# Fitting a minibinder to a DUF1893 protein

How does a small protein cover an oily patch while also satisfying the charges around it? The target here, a DUF1893 domain-containing protein from Eubacteriales, offers leucine, proline and tyrosine side chains alongside acidic and basic groups. A 68-residue minibinder meets this surface with its first and third helices.

Target sequence: MNNDIVTASQYLKDKGYTCVFCREDTMYSSTERGVKPLLDFIENGPNLRGFSAADKIVGKAAALLYVLLGVKEVYAPVMSETALYTLAHNGILPLCDCSVKSIRNRSGTGACPMEETVVDIDEPRQAVIAIQNKLNILKERRDEP

Starting binder: MPEGETEEERRLREPLIEAVVELMRRNGASEEEIEKVVELLRRQPPANFIKLATRIGKEWLLKAANAQ

Here is the predicted structure of the unmutated complex.
Amino acid sequence: MNNDIVTASQYLKDKGYTCVFCREDTMYSSTERGVKPLLDFIENGPNLRGFSAADKIVGKAAALLYVLLGVKEVYAPVMSETALYTLAHNGILPLCDCSVKSIRNRSGTGACPMEETVVDIDEPRQAVIAIQNKLNILKERRDEP
Amino acid sequence: MPEGETEEERRLREPLIEAVVELMRRNGASEEEIEKVVELLRRQPPANFIKLATRIGKEWLLKAANAQ
């Protein structure tokens, strides 16, 4: 019998992917950081309903995007507590090595901007809009002189 | 008796139990092992349920990964 979550978690660890989706003989993956690959899959990707997913790290923002993708289970070495509850409350089995109170920004100096963006959002479509807006703001600051 | 359980929490419980069971079956759990886990999960107060379901699921994922 195919064991999609084991396959996805092995590819995550062995191949340098940031996220992996498996269902039977089908696999999709990305090496892009952050939530961008999840947004890309939502917008232009294949139907991932019922897939098993593995991700490097899952906060509430990613969890809400996984709800829209319709995956059945998500493994990550690290998940935030709000991500666990977000996935579980939407019928997606969360699997992790450890849980943390909050996902920190890349420099470790404060909260992740995406986590701040969705702190009061529980509806996944609203999360997409808020995340896209936040990414655009961050992109504009990067492009300044 | 799971006192203080909301209607939403009751609605959540059975689908997550089924998800854990399906993961256990994929990874070779016996029907006896499944029955014990289902009974354990159904007895949990709402505060503990999600974390215990997640831990059991992870244990079976680790078991399956080590068998490959």

All structures and outcomes here are computed, and none comes from a binding measurement. Every edit is made in the binder, and each design is compared with its parent, the best design so far.

## 1. K58R

K58, in binder helix 3, packs against target D97 and forms a salt bridge with it. Can you work out the effect of K58R on predicted recognition of the target?

Prediction: Recognition improves. R58 keeps the bridge and also packs against target C96, although binder L16 loses contact with target A88. Arginine's broad, flat tip probably covers more surface while supplying the same charge. This design becomes the parent.

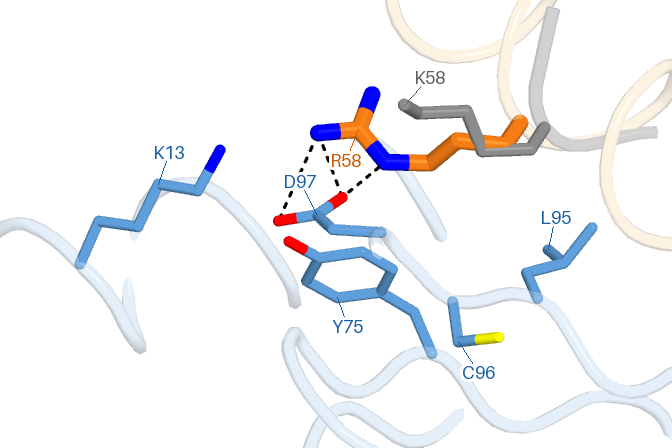
K58R near target C96 and D97, with the old side chain in gray, the new one in orange and target residues in blue. Throughout, dashed lines are the polar contacts of just the one model drawn; the text counts only contacts that most of the models share.

## 2. A19W

A19, in helix 1, rests against target L93. Does A19W strengthen the binder's modelled hold?

Prediction: No, binding gets much weaker, and no reliable pose emerges. The wide, rigid indole may not fit where a methyl group sat. The parent stays.

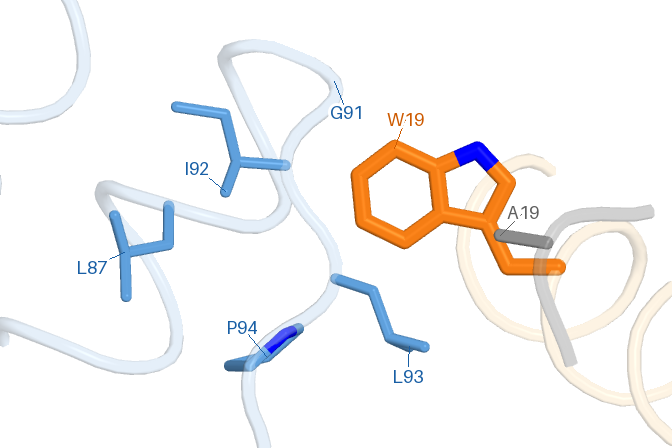
A19W with target G91, I92, L93 and P94.

## 3. V20D, K51A, R58F and A65G

V20, in helix 1, grazes target L93. In helix 3, K51 and R58 form salt bridges with target E81 and D97 respectively, while A65 brushes target V6 and Q10. Would a design with V20D, K51A, R58F and A65G be expected to bind weaker than the parent, or stronger?

Prediction: Much weaker, most likely. The binder cannot be placed with confidence, and the edits are dropped. Removing bridging charges, putting an acid beside leucine and loosening a helix with glycine could each hurt, but their effects cannot be separated.

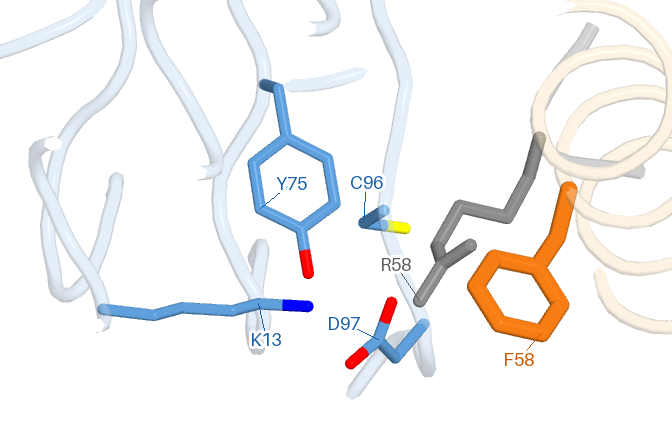
R58F with target Y75, C96 and D97.

## 4. G57A

G57, in helix 3, makes only glancing contact with target L95. How would you evaluate the effect of G57A on predicted affinity?

Prediction: Affinity decreases. A57 still only grazes L95, but the binder shifts. Its P15 and L16 meet target A88, while L16 leaves target L93 and N27 loses its hydrogen bond to target N3. Perhaps even a methyl group disturbs the seating here, so glycine stays.

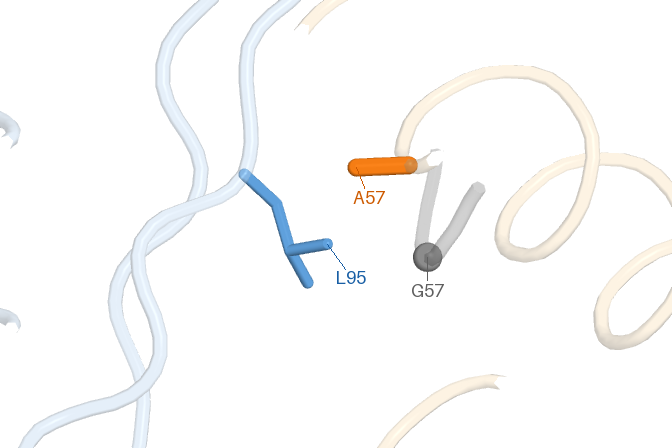
G57A beside target L95.

## 5. L23Y, R26Y, I50M and R55M

In helix 1, L23 packs on target L93 and L95, and R26 pairs with target E73 close to the positive K72. In helix 3, I50 lies against target Y85 and A88, while R55 has no lasting partner. What do L23Y, R26Y, I50M and R55M together do to modelled recognition?

Prediction: Recognition suffers badly, with no dependable pose. Altered packing and the removal of a salt bridge are both plausible causes, though no single edit can be blamed. None is kept.

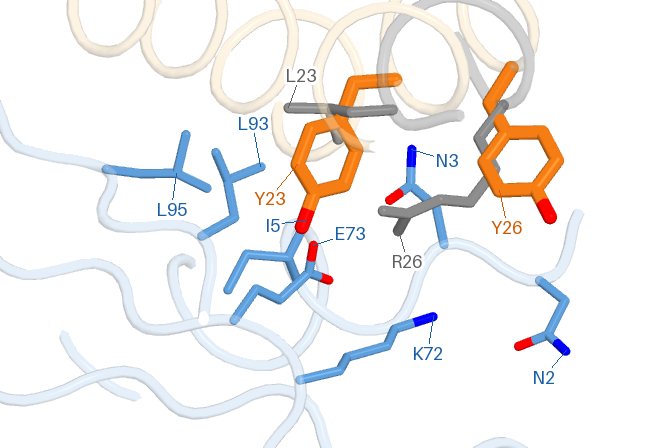
R26Y and L23Y near target K72, E73, L93 and L95, with the variant laid onto the parent's pose.

## 6. A47R

A47, in helix 3, just reaches target Y85. Does A47R tighten the predicted grip?

Prediction: No, binding stays roughly where it was. R47 makes similarly faint contact, suggesting that its extra length finds little to engage. The parent keeps alanine.

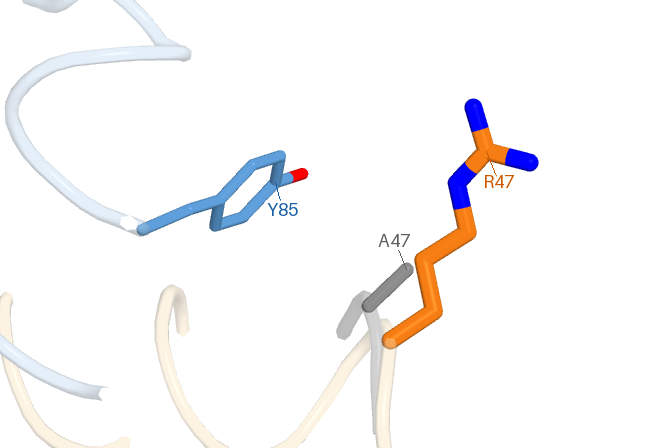
A47R beside target Y85.

## 7. L16Y

L16, in helix 1, packs against target L93. Should the L16Y design bind weaker or stronger than the parent in the model?

Prediction: Weaker, most likely. Y16 trades L93 for target A88 and P94, and binder I50 loses its contact with A88. The ring seems to compete with a neighbour for the same surface. Leucine is retained.

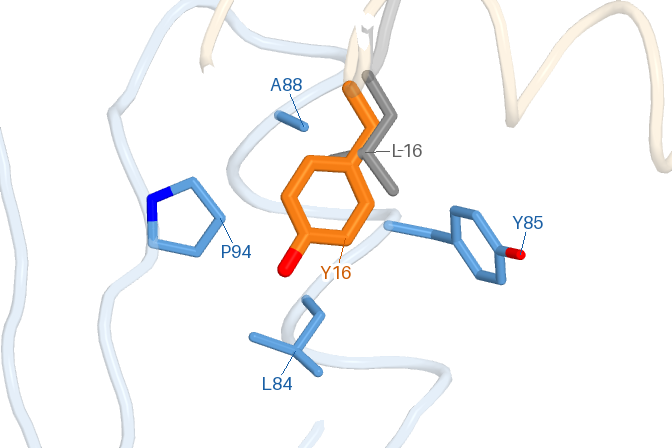
L16Y near target A88 and P94, with the old binder laid onto the new pose.

## 8. L61M

L61, in helix 3, sits against target I5, V6 and Y75. What effect does L61M have on computed affinity?

Prediction: There is no discernible effect. M61 keeps I5 and Y75 and exchanges V6 for target L95, with some repacking elsewhere. This patch appears to accept either hydrophobic side chain, and the parent is unchanged.

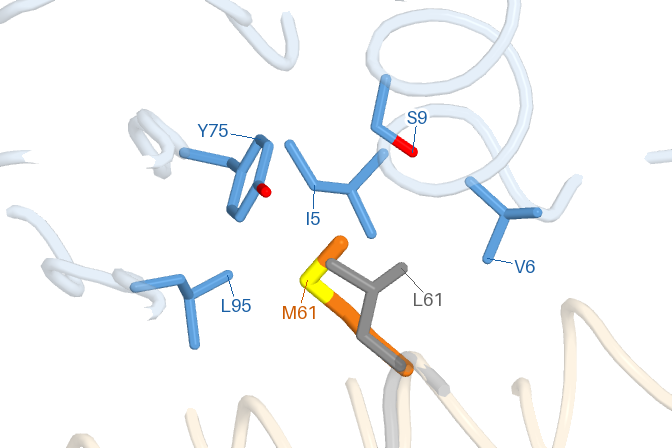
L61M among target I5, V6, Y75 and L95.

## 9. L16F

The parent still has L16 against target L93. Can you tell how L16F affects predicted recognition?

Prediction: Recognition suffers. F16 touches target L84, Y85, A88 and P94 but leaves L93, and the binder moves. Its I50 loses target A88, R58 loses target C96, and N27 loses the hydrogen bond to target N3. Since tyrosine also fares worse, the ring is a likelier problem than the hydroxyl. The edit is set aside.

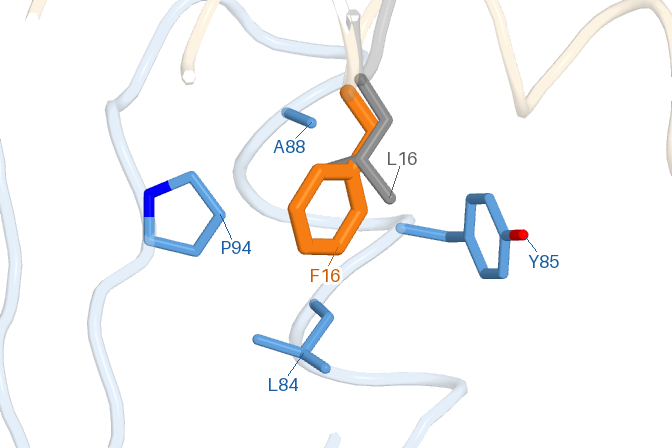
L16F near target L84, Y85, A88 and P94, with the old binder laid onto the new pose.

## 10. N27E

N27, in helix 1, hydrogen-bonds to target N3. Does N27E strengthen the expected hold on the target?

Prediction: No, binding gets weaker. E27 finds no stable partner, and the pose shifts, taking binder L16 off target L93 and binder L23 off target L95. An unpaired negative charge may be unwelcome here. The parent stays.

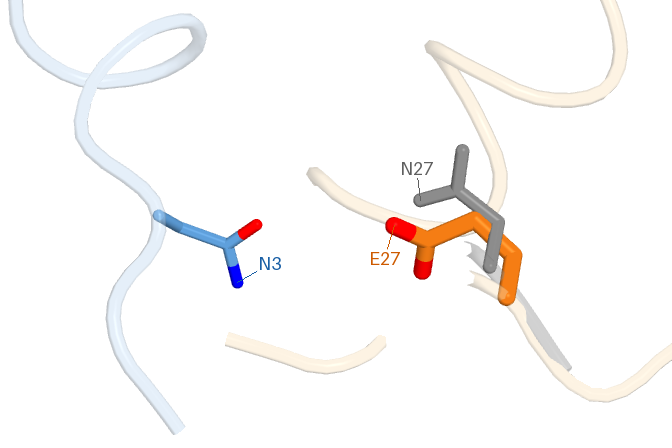
N27E near target N3, with the old binder laid onto the new pose.

## 11. E9A, I50Q, L61N and A65R

E9, in helix 1, has no regular contact with the target. In helix 3, I50 covers target Y85 and A88, L61 covers target I5, V6 and Y75, and A65 skims target V6 and Q10. Would E9A, I50Q, L61N and A65R make predicted binding weaker or stronger?

Prediction: Far weaker, most likely. No trustworthy pose is found, and the design is discarded. Putting polar amides on hydrophobic patches is a reasonable suspect, although the other edits may contribute.

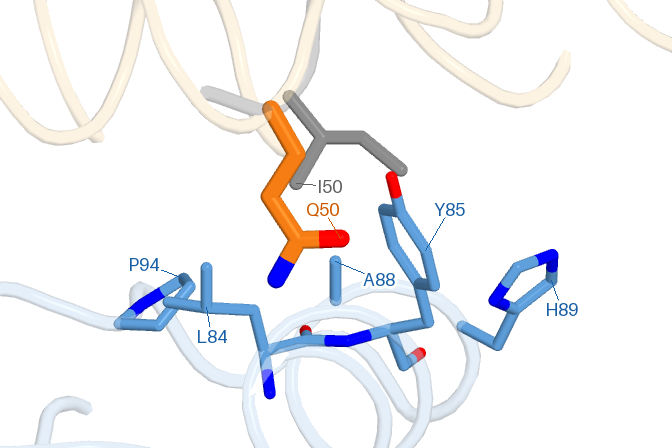
I50Q near target Y85 and A88, with the variant laid onto the parent's pose.

## 12. T54F

T54, in helix 3, nestles against target L84, P94 and L95 and hydrogen-bonds to the backbone of P94. How would you judge the effect of T54F on modelled affinity?

Prediction: Affinity decreases sharply, and the binder's placement becomes uncertain. Phenylalanine removes the hydroxyl and is probably too large for this snug space. The parent keeps threonine.

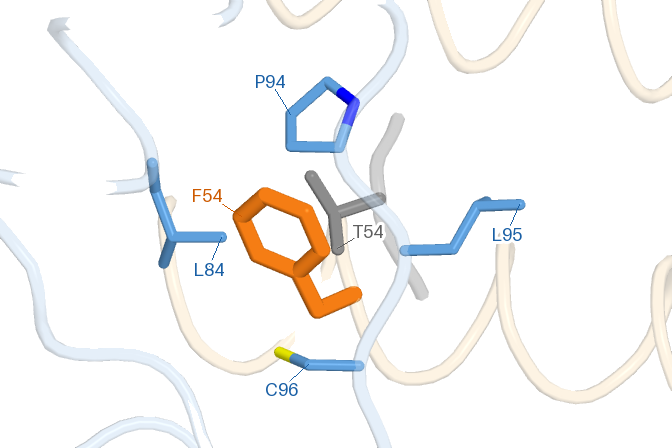
T54F with target L84, P94, L95 and C96.

## 13. A19R

A19 still lies against target L93. What does A19R mean for predicted recognition?

Prediction: Recognition improves. R19 packs on target L93 and K72 and hydrogen-bonds to the backbones of target K72 and G91. Binder L16, V20 and I50 also gain packing. Unlike tryptophan, arginine can presumably bend along the surface and bring its donors to backbone carbonyls. This design is the new parent.

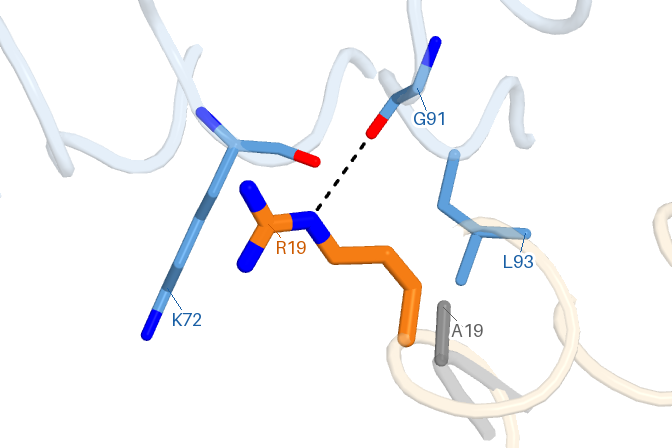
A19R with target K72, G91 and L93.

## 14. A64L

A64, in helix 3, lightly touches target N3 and V6. Does A64L give a firmer hold in the model?

Prediction: No, binding gets much weaker. L64 packs on both residues, while binder I50 loses contact with target H89. These changes do not explain so large a drop. Alanine stays.

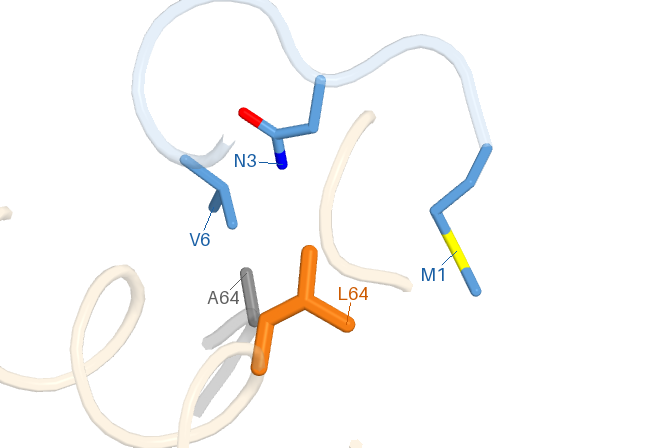
A64L beside target N3 and V6.

## 15. V20L, N27V, T54V and W60F

In helix 1, V20 now packs on target L93, and N27 hydrogen-bonds to target N3. In helix 3, T54 bonds to the backbone of target P94, and W60 has no consistent target contact. With V20L, N27V, T54V and W60F, would you expect weaker or stronger binding than the parent's?

Prediction: Stronger, most likely. L20 keeps L93, which binder L23 also contacts, and V54 packs on target L84, P94 and L95. V27 only brushes N3, and F60 makes no lasting target contact. The hydrogen bonds from positions 27 and 54 disappear, as does the one from R19 to the target K72 backbone.

Better hydrophobic fit may outweigh these losses, but no edit can be credited alone. Valine is close to threonine in size, which supports crowding as the problem with T54F. All four edits pass into the new parent.

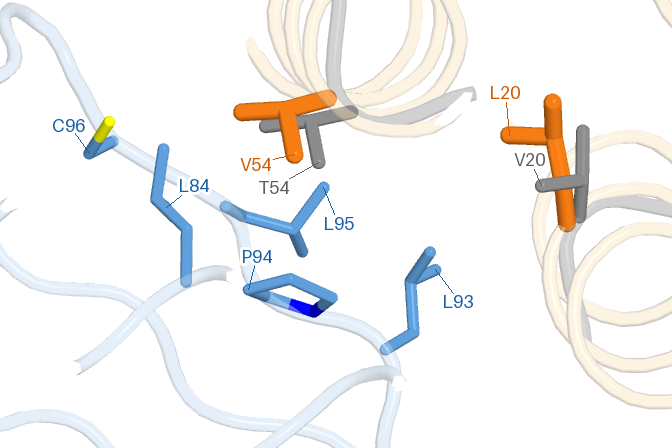
T54V and V20L with target L84, L93, P94 and L95.

## 16. R26E

R26, in helix 1, forms a salt bridge with target E73 but also lies near the like charge of target K72. How does R26E affect computed affinity?

Prediction: Affinity decreases greatly. E26 merely grazes target N2, and binder L20 and L23 lose their packing on the target's L93–L95 stretch. Reversing the charge probably turns attraction to E73 into repulsion, with no bridge to K72 to compensate. The parent stands.

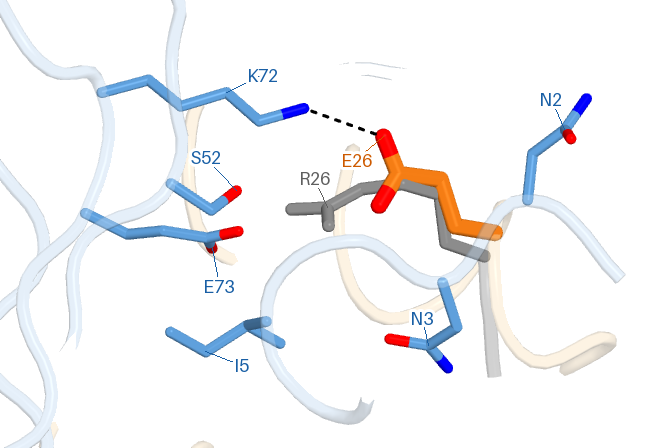
R26E with target N2, K72 and E73.

## What this target wants

The best design is design 15, which carries A19R, V20L, N27V, T54V, K58R and W60F. It has a confidently modelled interface and is predicted to bind far better than the starting binder.

Final binder: MPEGETEEERRLREPLIERLVELMRRVGASEEEIEKVVELLRRQPPANFIKLAVRIGREFLLKAANAQ

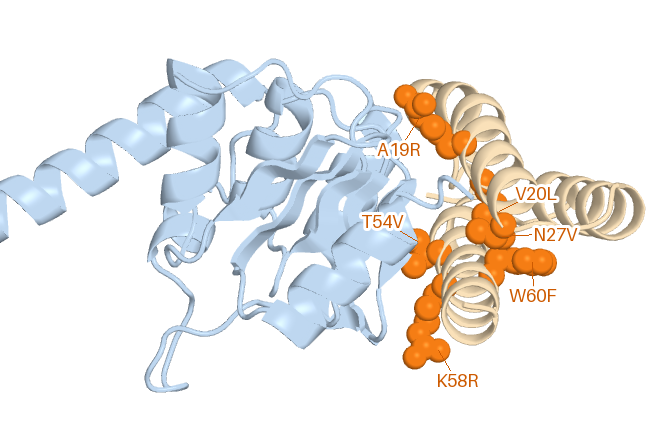
The whole final complex, with the target in pale blue, the binder in pale orange and side chains that differ from the start as orange spheres.

The predictions favor an aliphatic centre. Binder L16, L20 and L23 gather on target L93, V54 fits against target L84, P94 and L95, and I50 covers target Y85 and A88. Binder L12 rests on target H89, and either leucine or methionine at position 61 suits target I5 and Y75.

Around that centre, they favor long, positive side chains. Binder R26 pairs with target E73, K51 with target E81 and R58 with target D97, while R19 reaches the backbone of target G91. Single edits support the arginines at 19, 26 and 58, whereas K51 is changed only alongside other residues.

They argue against the aromatic rings tried at binder positions 16, 19 and 54, against glutamate at 26 or 27, and against enlarging G57 or A64. In these models, a new contact is worth little if the binder's other side chains have to give up their places for it.